Fitting a nanobody to a glyoxalase-like protein

The problem at this site is mixed chemistry. A helix presents acidic, polar and hydrophobic side chains close together, and the nearby loops and strands add both positive and negative charges. A binder must cover the nonpolar surface without cutting polar groups off from water and leaving them unpartnered.

The target is a glyoxalase-like domain-containing protein from Alphaproteobacteria, and the binder is a nanobody (VHH) of 112 residues. All structures and binding effects here are computed, not measured in a laboratory.

Target sequence: MRFTLELDHLAVVARTLEEGCSYVEAVLGAELSSGGKHDDMGTHNKLLSLGPDVYLEVIAIDPSAPKPKHRRWFNLDTYVGAPRMMNWICRTDDLDAALEEAPPGSGREMWLTRGDMRWQMAVPEFGKLPFDDASPALIHWGNSAHPSGRLPDHGFRLVRLDVFHPRAGELVDAFPSINRLQTTSVREGPEKRLIATIATPEGNRILA

Starting nanobody: EVQLVESGGGLVQAGGSLRLSCVASGIIEDIEVMAWYRQPPGNERDWVATIGEKFTVDADSVKGRFTVSRDNAKNTLYLQMNSLEPEDTATYYCWDFSDIIWGQGTLVTVSS

Structure prediction before any mutation:
């Protein structure tokens, strides 16, 4: 028995939502749609459709939320610096099976909510995924509708995601299913980076 | 190696104006996104304004008072600051998203 694995969304992490959105909006020439609050994690987001099956998230700590007793996802509790694309998220139809293949430290299954949506995600104990977050987060939507169905589609599309890491070969050996993703490559590079090429109505743009 | 050098800071009375410059050495880029940040004394850096190819976004705290612009031929980013308030006192930094580097900073002091 195997599992499906597909690119679900990309995440730009920022210290504040306003700051993170300023970067993404300046790169793409588009205003992001409202998202919501993640009560369990004390974060909030804004979103942009990248088509029917993929979206872009800008996520930051919600200053109005109490600090949770655990580390926040996306390494947000210790994030410093300007907004950057730090994480990518893959969806699966079997989170247990996907976690059996994924590198150690890919997280523990948690039920999460945002508004009326409920889903499972593997959340790492200390907020950071293996290989400096070059390994993808894993999500299972179950019977919930995918967020892209609720987002306006303004014609932005992911052309390619390039994931760079000094130990990219080790990552692929540990998690071979990520090689089956059609628009994503995992490559060796001098430092961890995520680089998205996004088609916009005014041409391709790089978000990193 | 790319380096960013800010200039134009100084002491100014409340209500006054200053224009900051940030000169990038080495690399000419066709499309880049840059930003101004500021670090008030004893505090963390705060975002001020972001500029892309055709789009600018200002933080609410400076909207209508500050204007970001650039001259790509000179590799220079500008911040025009008007109606300065004492709360604008900070070291101002430019940031280059493409090269992931900060400038050295220029101090702006606004006296009451």
């Amino acid at each position: 028995m195997r599992f499906t694995l597909e690119l679900d969304h990309l995440a730009v992490v920022a210290r504040t939502l306003e700051e993170g959105c300023s970067y993404v909006e300046a790169v793409l020439g588009a205003e992001l749609s409202s998202g919501g609050k993640h009560d369990d994690m004390g974060t909030h987001n804004k979103l942009l459709s990248l088509g029917p099956d993929v979206y872009l998230e800008v996520i930051a700590i919600d200053p109005s939320a109490p600090k949770p007793k655990h580390r926040r996802w996306f390494n947000l509790d210790t994030y410093v610096g300007a907004p950057r694309m730090m994480n990518w998220i893959c969806r699966t139809d079997d989170l247990d099976a996907a976690l059996e293949e994924a590198p150690p430290g890919s997280g523990r299954e948690m039920w999460l909510t945002r508004g009326d949506m409920r889903w499972q995600m593997a959340v790492p104990e200390f907020g950071k995924l293996p290989f400096d977050d070059a390994s993808p987060a894993l999500i299972h939507w179950g019977n919930s509708a995918h967020p892209s169905g609720r987002l306006p589609d303004h014609g932005f599309r992911l052309v390619r995601l390039d994931v760079f890491h000094p130990r990219a070969g080790e990552l692929v050996d540990a998690f071979p299913s990520i090689n089956r993703l059609q628009t994503t490559s995992v490559r060796e590079g001098p430092e961890k980076r995520l680089i998205a090429t996004i088609a916009t109505p005014e041409g391709n743009r790089i978000l990193a | 190696e790319v380096q960013l050098v800010e200039s134009g800071g100084g002491l100014v009375q409340a209500g006054g104006s200053l224009r900051l410059s940030c000169v990038a050495s080495g690399i000419i880029e066709d499309i880049e996104v840059m930003a101004w940040y500021r670090q008030p004394p004893g505090n963390e850096r705060d975002w001020v304004a972001t500029i892309g190819e055709k789009f600018t976004v200002d933080a609410d705290s400076v909207k209508g008072r500050f204007t970001v612009s650039r001259d790509n031929a000179k590799n220079t980013l500008y911040l025009q600051m008007n109606s300065l308030e004492p709360e604008d006192t900070a070291t101002y930094y430019c940031w280059d998203f493409s090269d992931i580097i900060w400038g050295q900073g220029t101090l702006v002091t606004v006296s009451s």

Numbering is sequential along each chain, with no antibody scheme applied. In the starting model, the nanobody's framework and its variable loops, CDR1, CDR2 and CDR3, meet the target helix spanning Glu18 to Val27, along with neighbouring loops. Each round changes the best design so far, called the reference, and is compared with it.

Q: What does V33A/F55L/V57E/F97H do to the starting design?

A: The set is predicted to be strongly deleterious and is dropped. In the reference, binder Val33 in CDR1 packs against target Tyr23, Ala26 and Val27. In CDR2, Phe55 rests on target Ala26 and Val57 on Ser22, while Phe97 in CDR3 covers target Tyr23 and Pro83. The changes shrink or polarize all these side chains. The variant has no reliable pose, and no single change can be blamed.

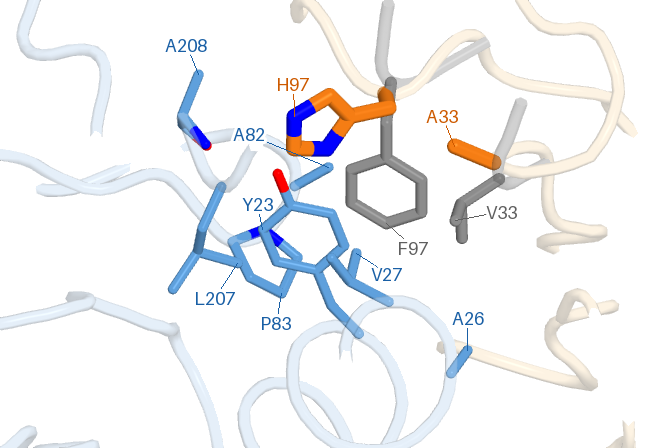
F97H and V33A laid onto the earlier design's pose near target Tyr23, Ala26, Val27 and Pro83, with old side chains gray, new ones orange and target residues blue. Each close-up shows one of several predicted models, with close polar atoms joined by dashes; the discussion ignores those that don't recur across predictions.

Q: How does V33L/V57T/F97R/S98V fare?

A: It is expected to hurt badly, so the reference stays. The set lengthens binder Val33, gives Val57 a hydroxyl, puts a charge where Phe97 meets target Tyr23 and Pro83, and replaces CDR3 Ser98, which only grazes target Arg193. Arginine seems ill suited to a largely nonpolar patch, but the model cannot place the variant, and the effects are entangled.

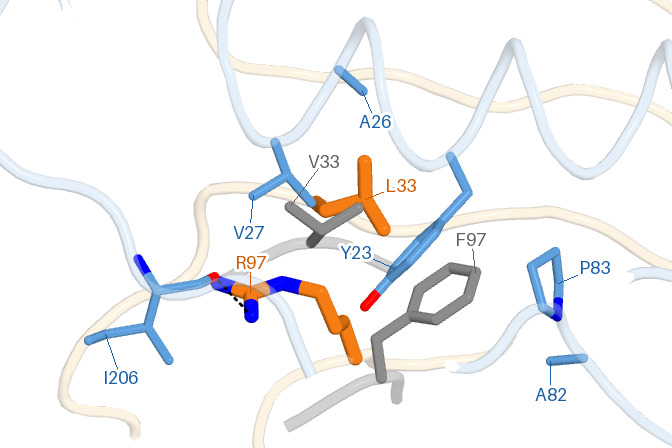
F97R and V33L near target Tyr23, Ala26, Val27 and Pro83.

Q: What about V33Y/T50Q/G52I/K54H?

A: These changes are predicted to be highly deleterious and are discarded. In the reference CDR2, Thr50 hydrogen-bonds to target Ser22, Gly52 lies just within reach of target Ala26, and Lys54 forms a salt bridge with target Glu202. Positions 33, 50 and 52 all gain bulk beside the helix, and histidine is usually uncharged. Crowding or the loss of charge could explain why no dependable pose emerges.

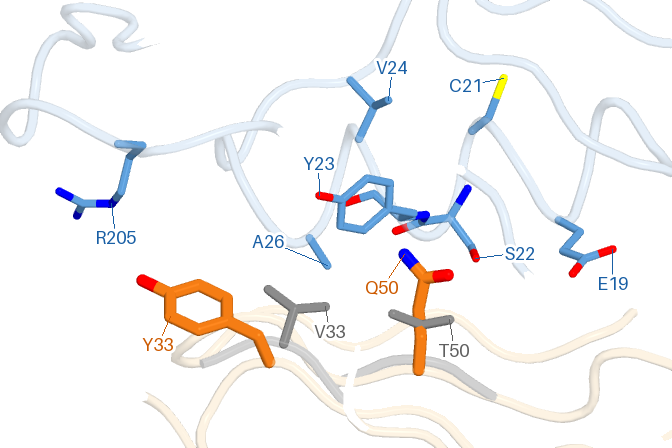
V33Y and T50Q laid onto the earlier design's pose near target Ser22, Tyr23 and Ala26.

Q: What is the effect of I31W?

A: It is expected to hurt and is not kept. Binder Ile31, in CDR1, has no steady contact with the target, yet with tryptophan the binding arrangement becomes uncertain. The contacts do not explain this.

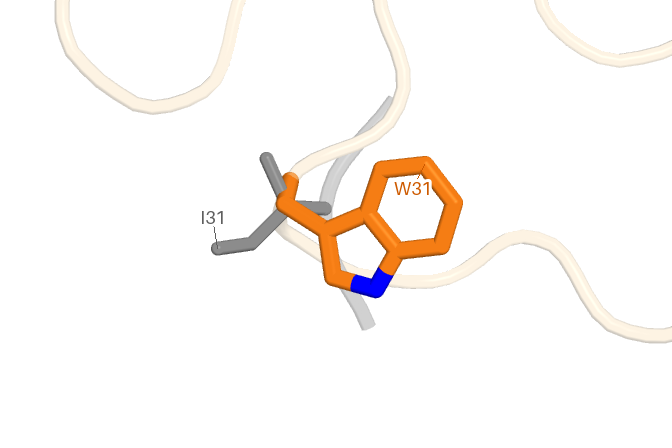
I31W, with no target residue close enough to be drawn.

Q: How does F97Y compare with the reference?

A: It is predicted to be strongly deleterious, and phenylalanine stays. Tyrosine adds only a hydroxyl to the ring that lies against target Tyr23 and Pro83, but the complex no longer has a trustworthy pose. The patch may offer that hydroxyl neither room nor a partner.

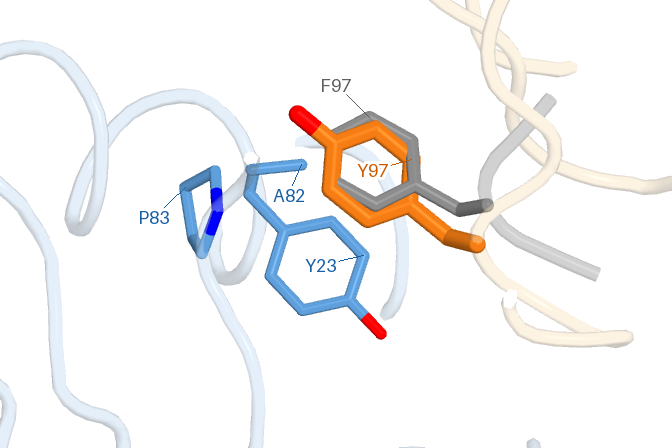
F97Y beside target Tyr23, Ala82 and Pro83.

Q: What does V33L do on its own?

A: This change is expected to hurt greatly and is set aside. Binder Val33 fits against target Tyr23, Ala26 and Val27, whereas the leucine variant cannot be placed with confidence. Both residues are hydrophobic, so shape is the likely issue. Alanine and tyrosine also appear only in losing sets, which is consistent with a snug fit for valine.

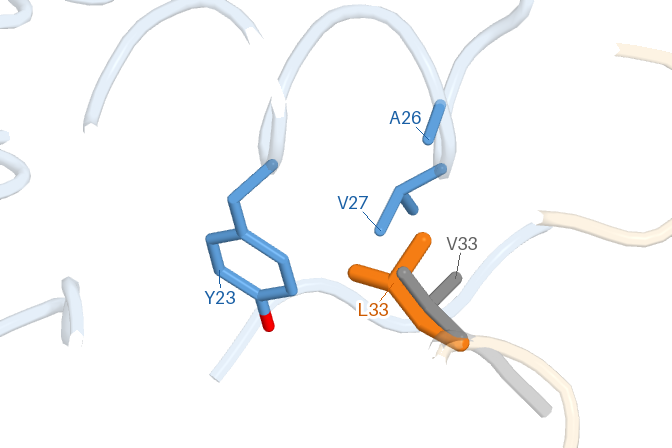
V33L laid onto the earlier design's pose beside target Tyr23, Ala26 and Val27.

Q: And A59V?

A: It is predicted to be severely deleterious, leaving the reference unchanged. Binder Ala59, in CDR2, merely brushes target Glu18, and with valine no clear pose is found. So faint a contact does not account for so large an effect.

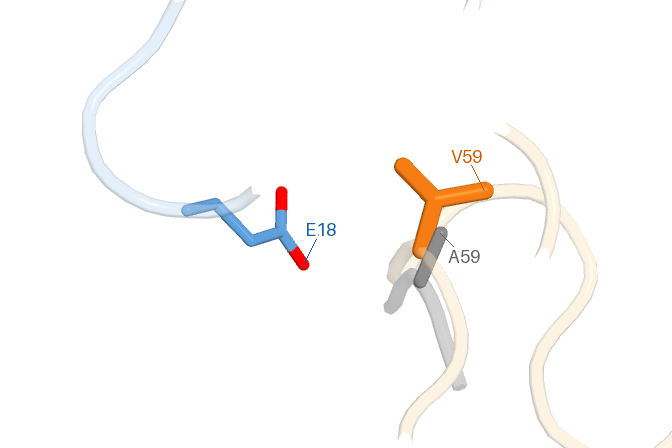
A59V near target Glu18.

Q: What does V57T do on its own?

A: It is predicted to be strongly beneficial and gives a new reference. Binder Thr57 packs against target Ser22 as valine did, while Val33 loses its contact with target Tyr23. Threonine keeps valine's branched shape but swaps a methyl for a hydroxyl, which may suit the polar surface around Ser22 and Glu25. No new hydrogen bond appears, so the contacts leave the size of the gain unexplained. The same change was present in round 2, where its companions apparently outweighed it.

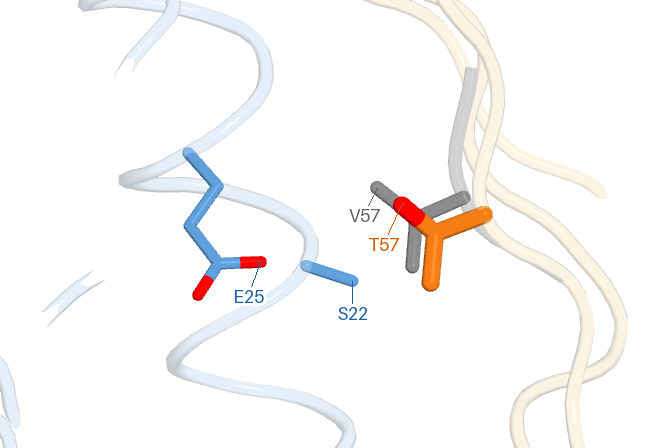
V57T beside target Ser22 and Glu25.

Q: With Thr57 in place, how does F97I fare?

A: It is expected to hurt badly and is dropped. Isoleucine is hydrophobic, but it is branched and lacks the flat face that binder Phe97 presents to target Tyr23 and Pro83. The variant settles into no reliable pose, suggesting that nonpolar character alone is insufficient.

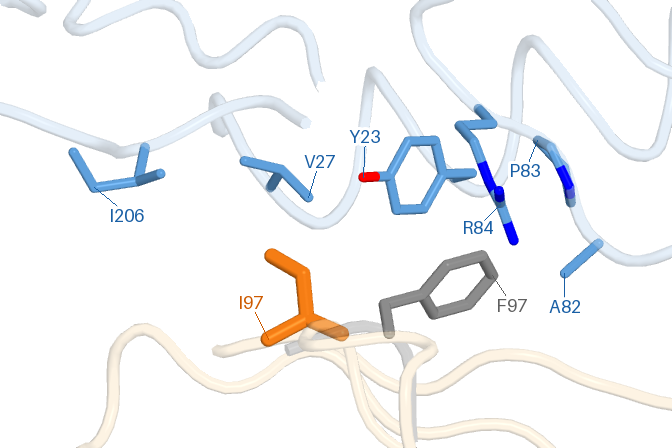
F97I near target Tyr23, Val27, Ala82 and Pro83.

Q: What happens with F97N?

A: The change is predicted to be deleterious and is not adopted. Binder Asn97 only skims target Tyr23 and Val27, giving up the ring's packing on Tyr23 and Pro83. Binder Trp95 picks up contact with Tyr23, but framework Tyr37 loses its packing on target Ala82. A small polar amide probably leaves this patch poorly covered.

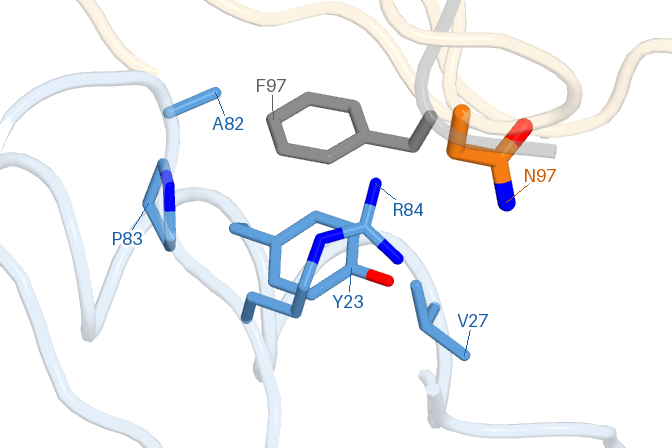
F97N near target Tyr23, Val27, Ala82 and Pro83.

Q: And F97E?

A: Glutamate is expected to hurt greatly, so Phe97 remains. Target Arg84 and Arg193 are nearby, but the model finds no convincing pose and hence no evidence of a salt bridge. Trading the ring on target Tyr23 and Pro83 for a carboxylate probably costs both packing and hydration.

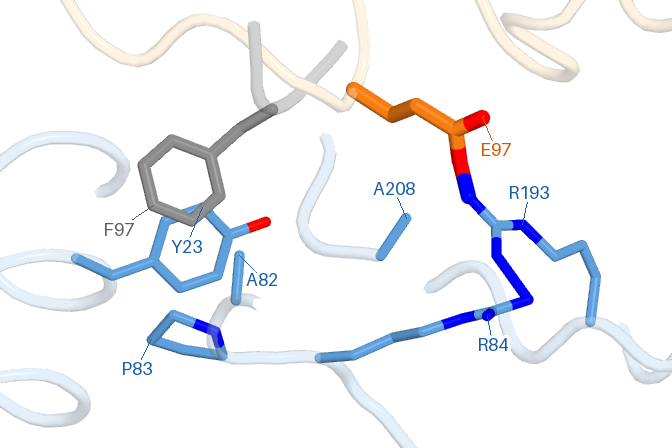
F97E near target Tyr23, Pro83, Arg84 and Arg193.

Q: What does G52V do?

A: It is predicted to be strongly deleterious and is discarded. Binder Gly52 makes only glancing contact with target Ala26, and with valine the pose becomes uncertain. A side chain that branches close to the backbone may crowd the helix or strain CDR2, which would also fit the isoleucine in round 3.

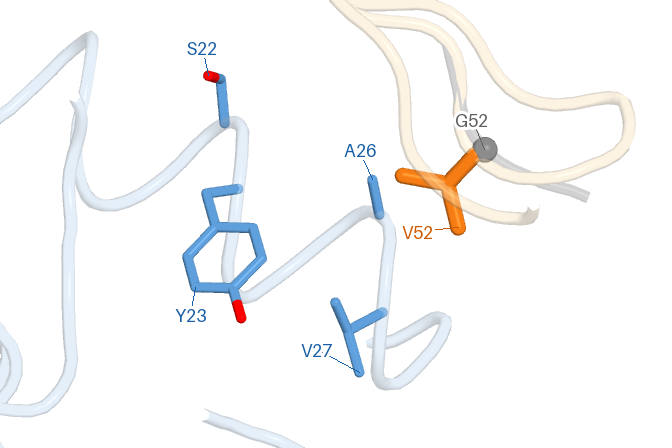
G52V laid onto the earlier design's pose near target Ser22, Tyr23, Ala26 and Val27.

Q: How does K54N/F55Y/D58E/F97L compare?

A: The set is expected to hurt and is not kept. The nanobody adopts a different pose. Binder Asn54 only grazes target Glu202, where lysine made a salt bridge. Position 55 moves from target Glu25 and Gly29 to Arg205, and position 97 from target Tyr23 and Pro83 to Ile206. In CDR2, position 58 loses its faint contact with target Glu18. The new contacts apparently do not repay the old, though the changes cannot be separated.

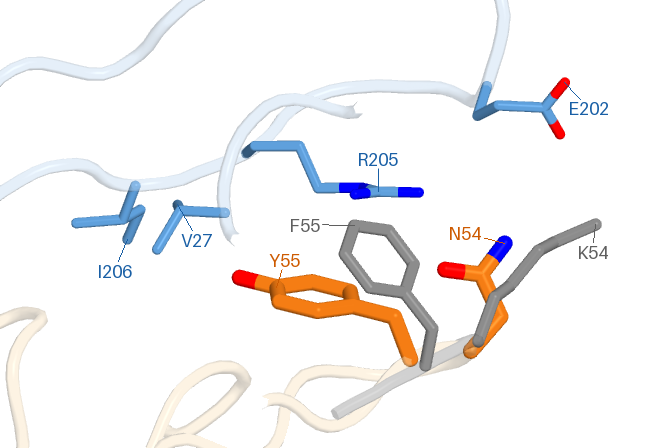
F55Y and K54N, with the old binder laid onto the new pose, near target Val27, Glu202, Arg205 and Ile206.

Q: What does F97L do alone?

A: It is predicted to be highly deleterious, and the reference stands. Without the binder's ring on target Tyr23 and Pro83, no dependable pose remains, not even the alternative one just seen. Like isoleucine, leucine seems unable to stand in for a broad aromatic face.

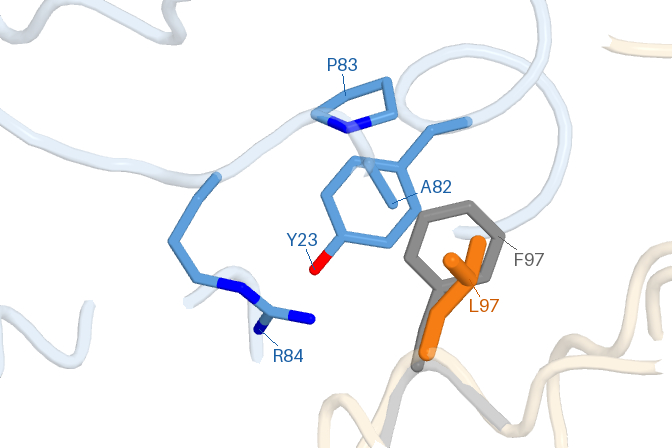
F97L laid onto the earlier design's pose near target Tyr23, Ala82, Pro83 and Arg84.

Q: What is the effect of I100E?

A: It is expected to help and is carried forward. Binder Ile100, in CDR3, packed against target Arg84. Glutamate instead forms salt bridges with Arg84 and Arg193, both on target strands, while binder Lys54 loses its packing on target Glu202. The likely reason for the gain is that a carboxylate complements these positive charges as isoleucine cannot.

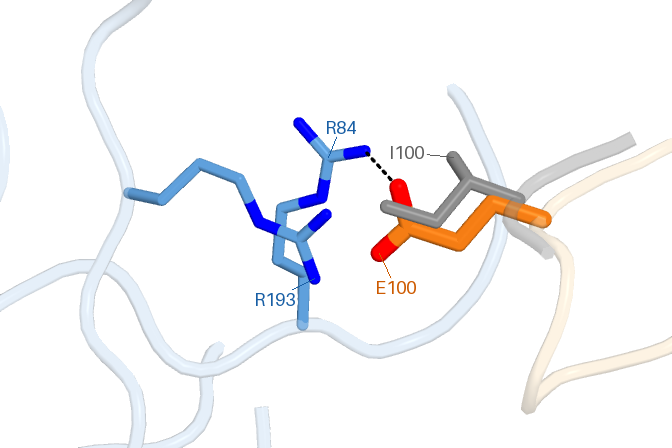
I100E beside target Arg84 and Arg193.

Q: What does I28V/G52S/D58H/A59V do?

A: The set is predicted to be beneficial and joins the reference. Binder Ser52 packs against target Ala26 and hydrogen-bonds to its backbone, where glycine hardly reached. Framework Trp47 regains the hydrogen bond to target Ser22 seen in the starting model. Position 28 in CDR1 still has no steady target contact, and positions 58 and 59 still only brush target Glu18. D58H removes a negative charge near that glutamate, which might help, but no change is isolated here. A59V, so costly alone in round 7, is tolerated in this background.

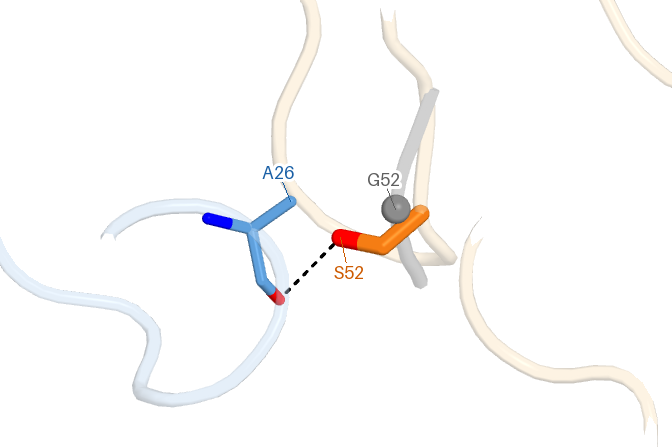
G52S beside target Ala26.

Q: How does F97M fare?

A: It is expected to hurt and is dropped. In this reference, binder Phe97 covers target Tyr23, Ala82 and Pro83. Methionine keeps Tyr23 and reaches Val27, but leaves the loop residues Ala82 and Pro83. The flexible chain seems less able than the ring to span both helix and loop.

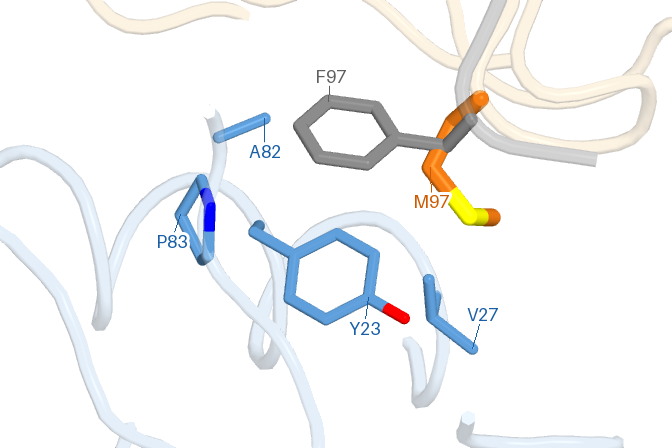
F97M near target Tyr23, Val27, Ala82 and Pro83.

Q: What does the reversal S52G do?

A: It is predicted to be neutral, and Ser52 stays. Glycine loses the hydrogen bond and packing with target Ala26, and binder Trp47 loses its hydrogen bond to target Ser22. Binder Glu53 gains a salt bridge with target Arg205, while binder Glu100 comes near the like charge of target Glu191. Despite its hydrogen bond, serine is therefore unlikely to explain the gain in round 16, which probably lies with the other changes.

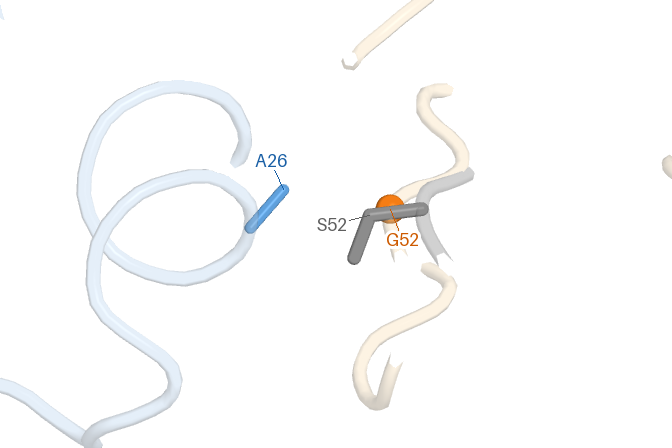
S52G beside target Ala26.

The best design overall is the one from round 16, carrying I28V/G52S/V57T/D58H/A59V/I100E. It is predicted to be far better than the start, and its interface is modelled with confidence.

Final nanobody: EVQLVESGGGLVQAGGSLRLSCVASGIVEDIEVMAWYRQPPGNERDWVATISEKFTTHVDSVKGRFTVSRDNAKNTLYLQMNSLEPEDTATYYCWDFSDEIWGQGTLVTVSS

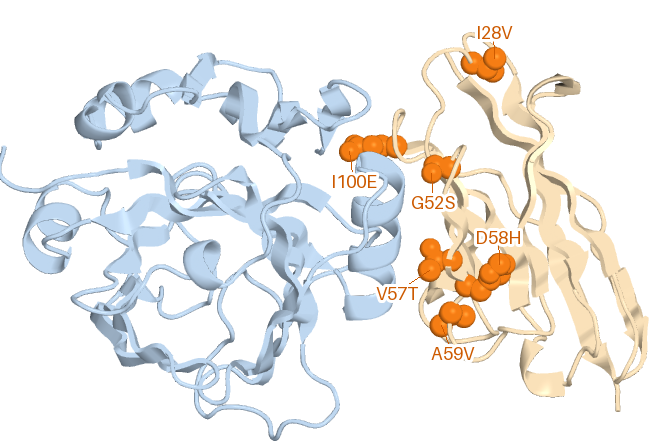
The whole final complex, with the target pale blue, the binder pale orange and side chains that differ from the start as orange spheres.

For this target, the predictions favor closely fitted nonpolar side chains at the core. Binder position 97 prefers phenylalanine against target Tyr23, Ala82 and Pro83, with Trp95 alongside on Ala82. Position 33 prefers valine against target Ala26 and Val27. Along the helix, threonine suits position 57 beside target Ser22, and position 52 accepts glycine or serine. At the edge, glutamate at position 100 is favored, keeping its salt bridge to target Arg193 in the final model.

Other supports are never tested individually. Binder Trp47 and Thr50 hydrogen-bond to target Ser22, and Tyr37 to Glu19. Binder Glu44 and Asp46 pair with target Arg15, Lys54 pairs with target Glu202, and Phe55 lies across target Glu25, Ala26 and Gly29.

The predictions argue against every tested replacement of Phe97, even tyrosine, and against leucine at 33, a branched side chain at 52 and tryptophan at 31. Valine at 59 is favored only as part of the set in which it was kept.